User: The target is the C2 Aida-type domain-containing protein from Trichoplax, possibly just one domain of it.

Target sequence: MDNGTKLHLSSSSGHHLYVCILKIQVKNATQIVDPYITVSLKDRQGMDLCDIQNTPIATIKEGNEIYFNNNIAIPIPLTKVPKDAAIFFELKHFKVKKKSTSIKCFAFLEENQMKEGHVCTELYKKPVDYKRRKLSLLTSQPVFLHLDLAIV

Starting minibinder: MKVDLTNEQSWELPKMVLRTMKAHGIEIPPEFGNSNLGDPKVLDLAEKIFREHGLDLQELIRRAKQ

Modelled complex:
Amino acid sequence: MDNGTKLHLSSSSGHHLYVCILKIQVKNATQIVDPYITVSLKDRQGMDLCDIQNTPIATIKEGNEIYFNNNIAIPIPLTKVPKDAAIFFELKHFKVKKKSTSIKCFAFLEENQMKEGHVCTELYKKPVDYKRRKLSLLTSQPVFLHLDLAIV
Amino acid sequence: MKVDLTNEQSWELPKMVLRTMKAHGIEIPPEFGNSNLGDPKVLDLAEKIFREHGLDLQELIRRAKQ
């Protein structure tokens, strides 16, 4: 019989993506107060597919880099992540004068990039566009969010 | 427990821990879903789980530092 269901069943083992956020390249990183990253998995319409997660506040800031070294597990198995989904990474910081948290920039990783290995993603200017239609690069120079991905 | 890891080493140990747990059929605790393995409490939990299953976390730490 020539139906392909056996292959689909063997590939549906429920593996999850773990995203280690290594570092983010931002100008004047040492001046950024209480930086952290909000991580979310969004569908094509910008709706959350699971609960959002926040890294702890990063304490290692050098020149134009902030080091997180924090892994985030995506709690949905990879087989259940829609094709047009993306993981968003929103760098947030505390504005002392306004006594409020603000978004500094964002990056995203689309479903077709969710593979084992090291990846760098571009940084974009706020406001965050979960539909990825109107993206403006944060700077004209190449600055990235550095990730290391594992499928477990 | 406290383990001094370089930035490059800091992700290798978590990957080794997760893969070892998965390979032995150990349910990965939710505490590992958003973690920096430099956190002593996360390392304590990992050590407890490894010991309960006859596994050696110190061996993984040594390999991660190579």

All structures and binding effects here are computed, not measured.

Can you tell me whether the binder mutations I28K, F32V and S35I improve or worsen binding?

Reply: They worsen predicted binding greatly, so the starting sequence remains the working design. Binder loop residues I28 and F32 originally graze target Y18, while strand residue S35 pairs backbones with target N71. The mutant has no reliable modelled pose, leaving the cause unclear.

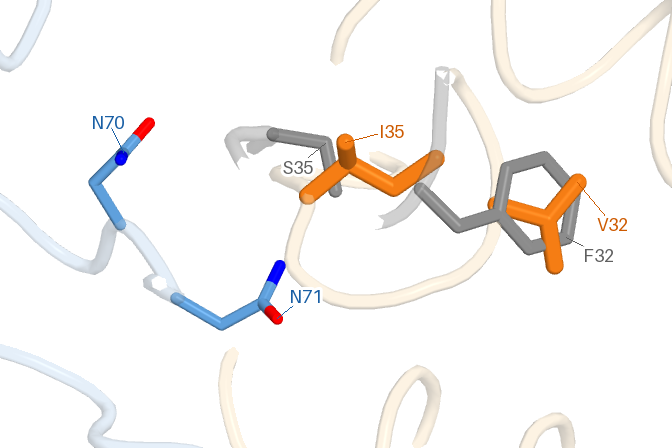
S35I and F32V, overlaid on the earlier pose near target N70 and N71, with old side chains gray, new ones orange and target residues blue. Only one of the repeated predictions is pictured each time, with dashes for its possible hydrogen bonds; a bond that most other predictions lack is treated as absent in the text.

User: In which direction do S10Q and S35V push binding?

Reply: Sharply upward in the prediction, and this mutant becomes the working design. In the binder's first helix, Q10 only brushes target N69, losing the serine's hydrogen bond. V35 keeps the backbone pairing with target N71, and binder L37 gains packing on target C20 and N69 and backbone pairing with N69. Valine favors strands and may help extend the pairing, though neither mutation is tested alone.

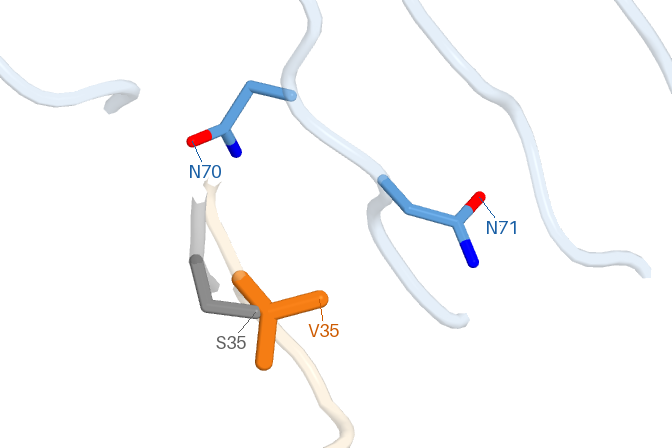
S35V beside target N70 and N71.

User: What do G33S and Q58D do to the binder's affinity?

Reply: They lower predicted affinity substantially and are dropped. Loop position 33 keeps its backbone bond to target A73, and position 58, in the third helix, has no lasting target contact either way. Binder N36 loses its hydrogen bond to target N69's backbone, but the contacts offer little explanation for so large a fall.

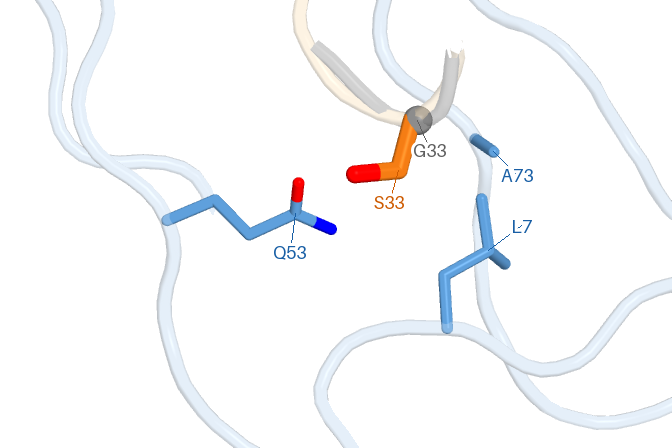
G33S with target L7, Q53 and A73.

User: What consequence does pairing G33S with E27P have?

Reply: Predicted binding becomes weaker, so the working design stands. Loop position 27 stays off the target, and S33 still bonds to target A73. Binder N36 again loses its bond to target N69, while binder E12 comes near target D148, where like charges may repel.

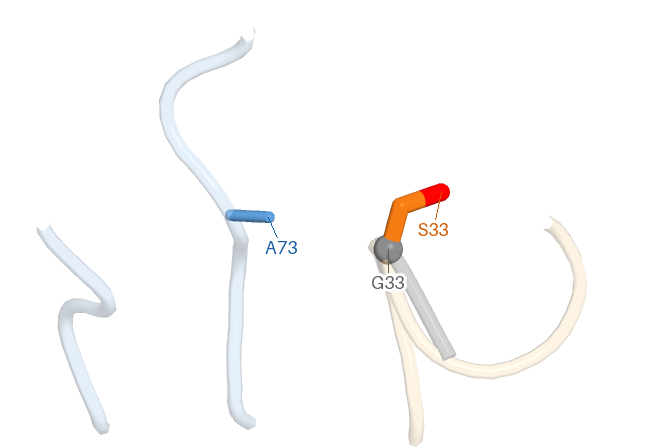
G33S beside target A73.

User: Do K22Y, I28V and V35N improve or worsen binding?

Reply: They are predicted to worsen it severely and are discarded. Binder K22, in the first helix, normally hydrogen-bonds to the backbones of target G14 and V152, which a rigid tyrosine might struggle to reach. The mutant also alters the residues beside target Y18 and N71, and without a dependable pose the effects cannot be separated.

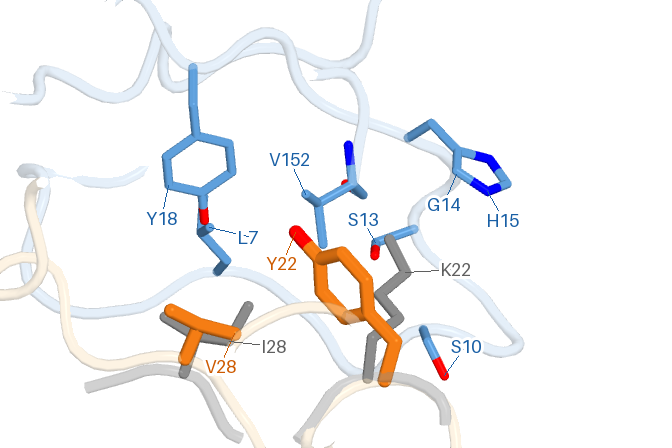
K22Y and I28V, overlaid on the earlier pose near target G14, Y18 and V152.

User: Which way do L18M, E27N and L37R push binding?

Reply: Steeply downward in the model, so none is kept. Helix residue M18 packs on target Y18 and V152 as leucine does, and N27 gains a hydrogen bond to target S11. Just past the binder's strand, R37 hydrogen-bonds to target N69 but gives up leucine's packing on target C20. Losing that nonpolar contact may contribute.

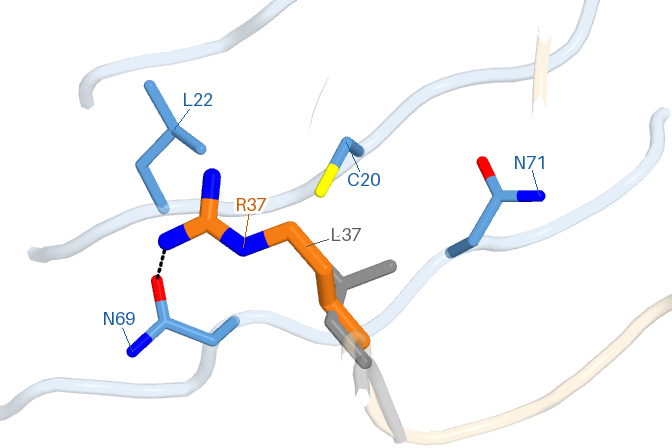
R37 replacing L37 near target C20, N69 and N71.

User: What do Q10M and P29A do to affinity?

Reply: They lower predicted affinity greatly, and the working design is unchanged. Binder Q10 only skims target N69, and loop residue P29 has no stable contact. No convincing pose emerges for the mutant. Proline may help shape the loop, but the contacts do not explain the result.

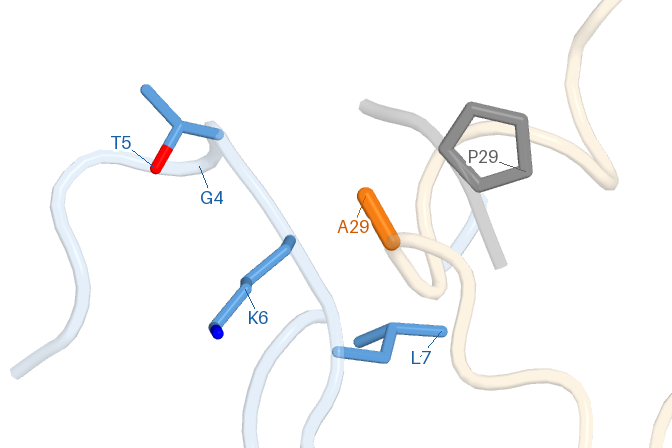
P29A, overlaid on the earlier pose near target G4, T5, K6 and L7.

User: What consequence do P14F, G33S and Q58D have together?

Reply: Predicted binding becomes much stronger, and all three enter the working design. Binder P14 hardly reaches target N71, whereas F14 packs against it, and binder N7 and Q10 gain hydrogen bonds to target N69. S33 and D58 add no contacts, and binder N36 and L37 each lose one with target N69. Since G33S and Q58D fare badly without it, P14F makes the difference. Phenylalanine probably both fills space and relieves the strain proline puts on a helix.

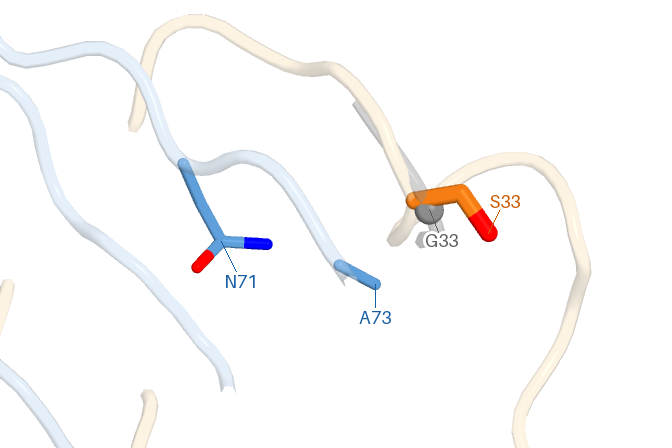
G33S beside target N71 and A73.

User: Can you tell me whether W11R, F14S and I28F help or hurt?

Reply: They hurt predicted binding badly and are not kept. Binder W11 lies across target Y18, C20, D148, L149 and A150. R11 retains only C20 of these, reaching target L22 and N69 instead. S14 loses the packing on target N71, F28 meets target L9, and the pose shifts. Removing both aromatic rings plausibly unseats the helix.

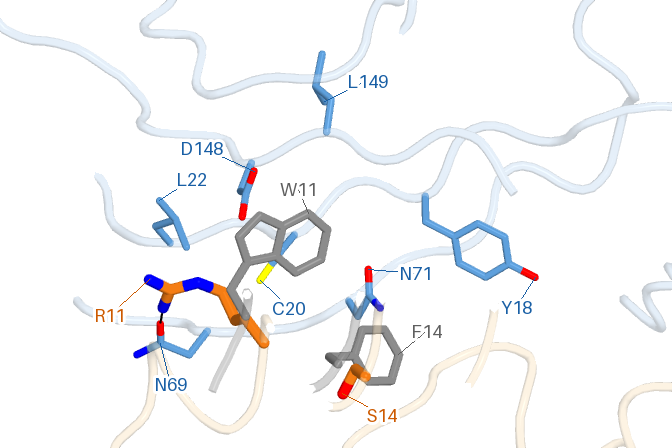
W11R and F14S near target Y18, C20, N71 and D148.

User: In which direction do F14W, K22R and N34Y move binding?

Reply: Far downward, by prediction, so the working design stays. W14 still packs on target N71, and R22 trades the bond to target V152's backbone for one to target S11. In the strand, N34 hydrogen-bonds to target N54 and N70, whereas Y34 only packs, on target T55, P56, N70 and I72. Added bulk may be a poor substitute for those polar links.

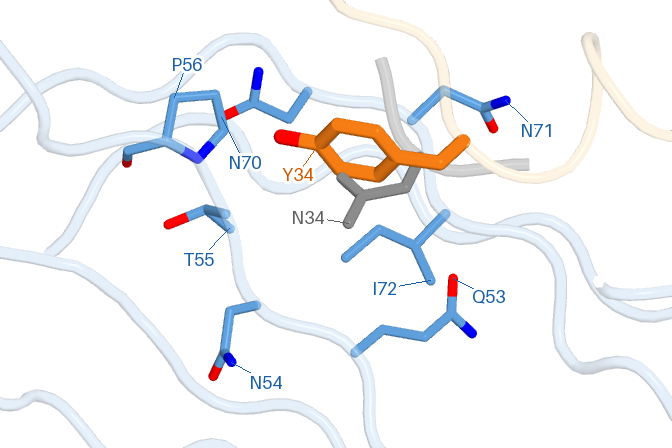
N34Y among target N54, T55, P56, N70 and I72.

User: What do L18E, R19P and I28V do to affinity?

Reply: They lower predicted affinity sharply and are set aside. E18 hydrogen-bonds to target Y18 but loses leucine's packing on target V152. P19 removes the salt bridge to target E116, while V28, like isoleucine, just grazes target Y18. A charge at a nonpolar contact and a proline within the helix are both plausible costs.

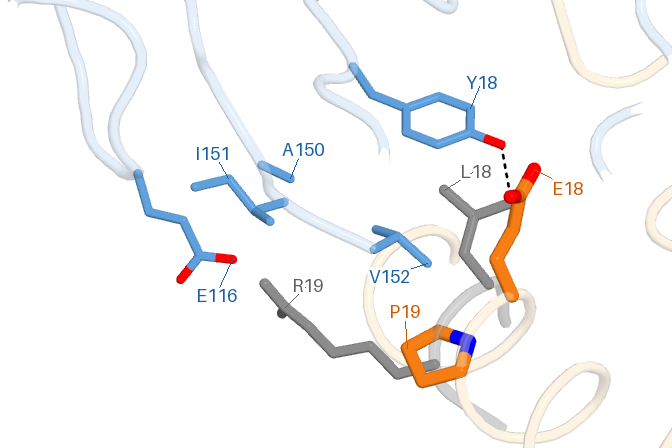
L18E and R19P near target Y18, E116 and V152.

User: What consequence do R19Y, E27Q and S33M have?

Reply: Essentially none; predicted binding is unchanged, and so is the working design. Y19 replaces the salt bridge to target E116 with a hydrogen bond, suggesting a neutral donor can serve. Q27 stays clear of the target. M33 keeps the backbone pairing and adds packing on target Q53, A73 and P75, without net benefit.

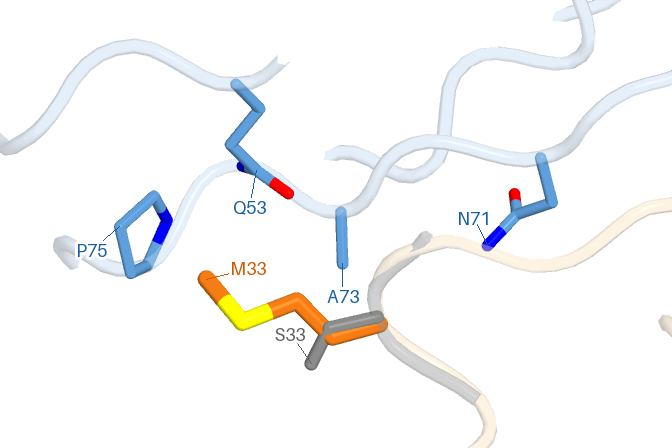
S33M with target Q53, A73 and P75.

User: Do M21F and N36Q improve or worsen binding?

Reply: Neither; they look neutral in the prediction and are not adopted. Helix position 21 makes no lasting target contact with either side chain. In the strand, Q36 preserves asparagine's bonds to target F68 and N70, so a longer amide seems to fit. Binder N7 and Q10 lose their bonds to target N69 with little apparent cost.

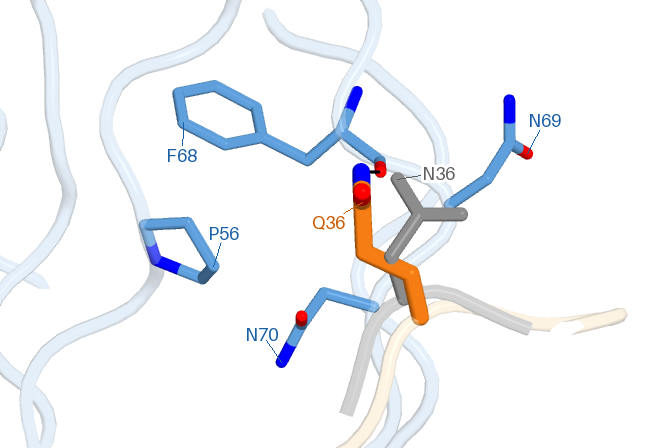
N36Q near target F68, N69 and N70.

User: Which way do F32W and L37Q push binding?

Reply: Nowhere; predicted binding stays put, as does the working design. W32 loses the loop's backbone bond to target N71. Q37 still pairs with target N69 but no longer packs on target C20 or N71. Binder W11 and F14 gain packing on target N71 and Y18 respectively, perhaps compensating, so losing leucine's C20 contact is not always costly.

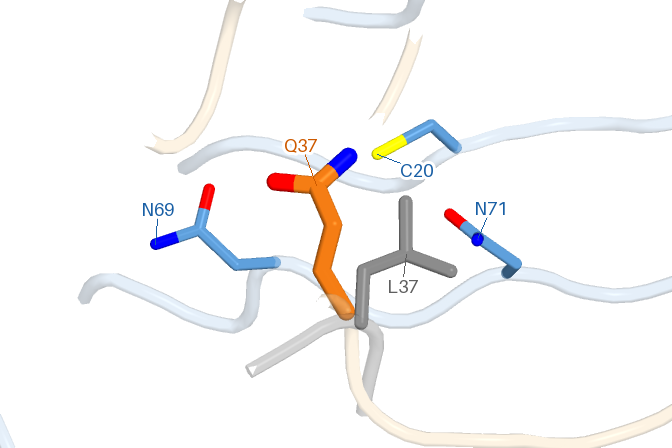
L37Q with target C20, N69 and N71.

User: What do V35S and L37Y do to affinity?

Reply: They lower predicted affinity and are dropped. S35 keeps the pairing with target N71 and adds a backbone bond to target N70. Y37 packs on target C20 and N69 but loses the backbone pairing with N69, and binder W11 comes off target Y18 and L149. The larger ring may disturb both strand and helix, though serine could share the blame.

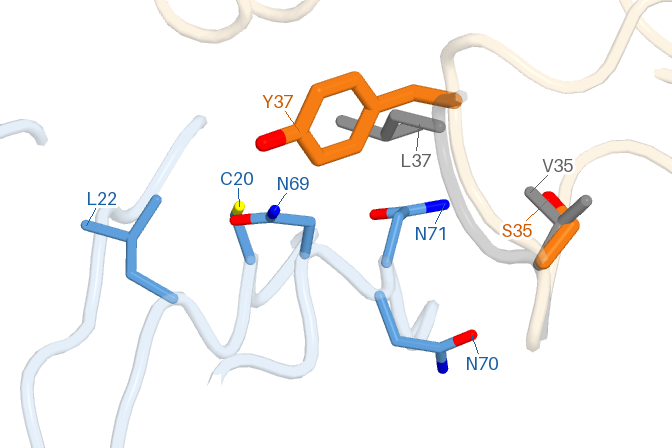
L37Y and V35S near target C20, N69, N70 and N71.

User: What consequence do R19H and N34Y have?

Reply: Predicted binding becomes much weaker, so neither is carried forward. The shorter H19 still packs on target V152 but no longer engages target E116. Y34 loses the hydrogen bonds to target N54 and N70 and only brushes that area. Tyrosine here again accompanies a large fall, which suggests the small amide matters.

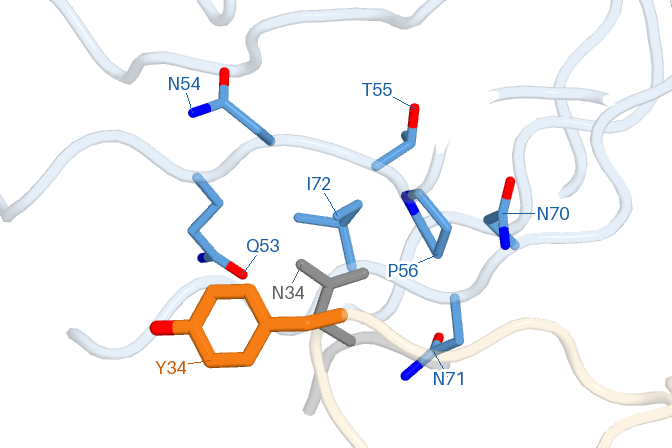
N34Y near target Q53, N54, P56, N70 and I72.

User: Can you tell me whether N7S and V35F improve or worsen binding?

Reply: Neither; the prediction is about level, and the working design stands. Early in the first helix, S7 hydrogen-bonds to target N69 just as asparagine does. F35 keeps the backbone pairing with target N71 and adds packing there, while binder L37 loses its own. Backbone bonding may be why such different side chains can serve.

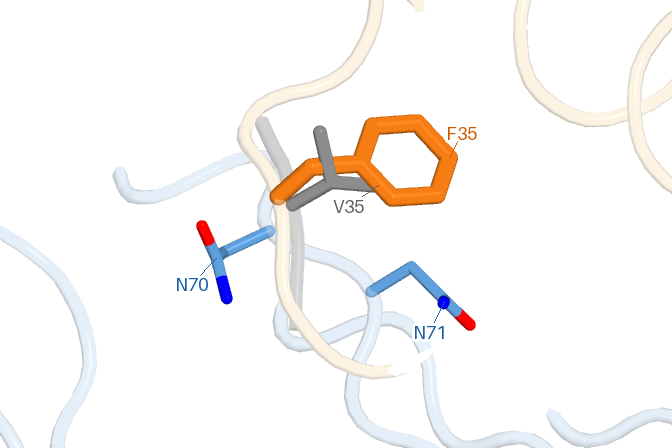
V35F beside target N70 and N71.

User: In which direction do K22H and L37E push binding?

Reply: Downward in the model, so they are not kept. H22 packs on target S11, H15 and V152 but loses lysine's bonds to the backbones of target G14 and V152. E37 loses the pairing with target N69 and makes only glancing contacts. Either loss could weaken an end of the interface.

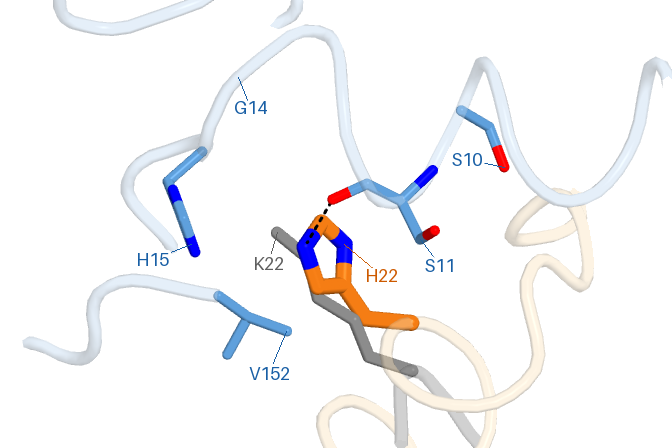
K22H near target S11, G14, H15 and V152.

User: Which design is best overall, and what does this target want?

Reply: The best carries S10Q, P14F, G33S, S35V and Q58D. It has a confidently modelled interface and is predicted to bind far better than the start.

Final sequence: MKVDLTNEQQWELFKMVLRTMKAHGIEIPPEFSNVNLGDPKVLDLAEKIFREHGLDLDELIRRAKQ

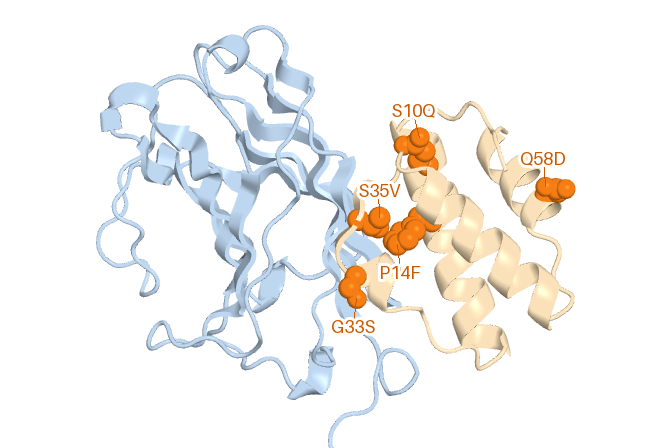
The final complex, with the target pale blue, the binder pale orange and side chains that differ from the start as orange spheres.

The predictions favor a helix packed against the target's strands, alongside a short binder strand pairing with them. On the helix, the best-supported gain is phenylalanine in place of proline at 14, against target N71. The models also favor aromatic W11 over target Y18, C20 and A150, nonpolar L18 against target Y18 and V152, a long hydrogen-bond donor at 19 for target E116, and K22 reaching the backbones of target G14 and V152.

Binder positions 33 to 37 should preserve backbone bonds along target F68 to A73. Preferred side chains are a small amide at 34, valine or phenylalanine at 35, an amide at 36, and leucine or glutamine at 37.

The predictions argue against proline at 14 or 19, charges at 11, 18 or 37, tyrosine at 34 or 37, and replacing K22 or I28. Most of these changes appear only in combination, so their individual costs remain uncertain.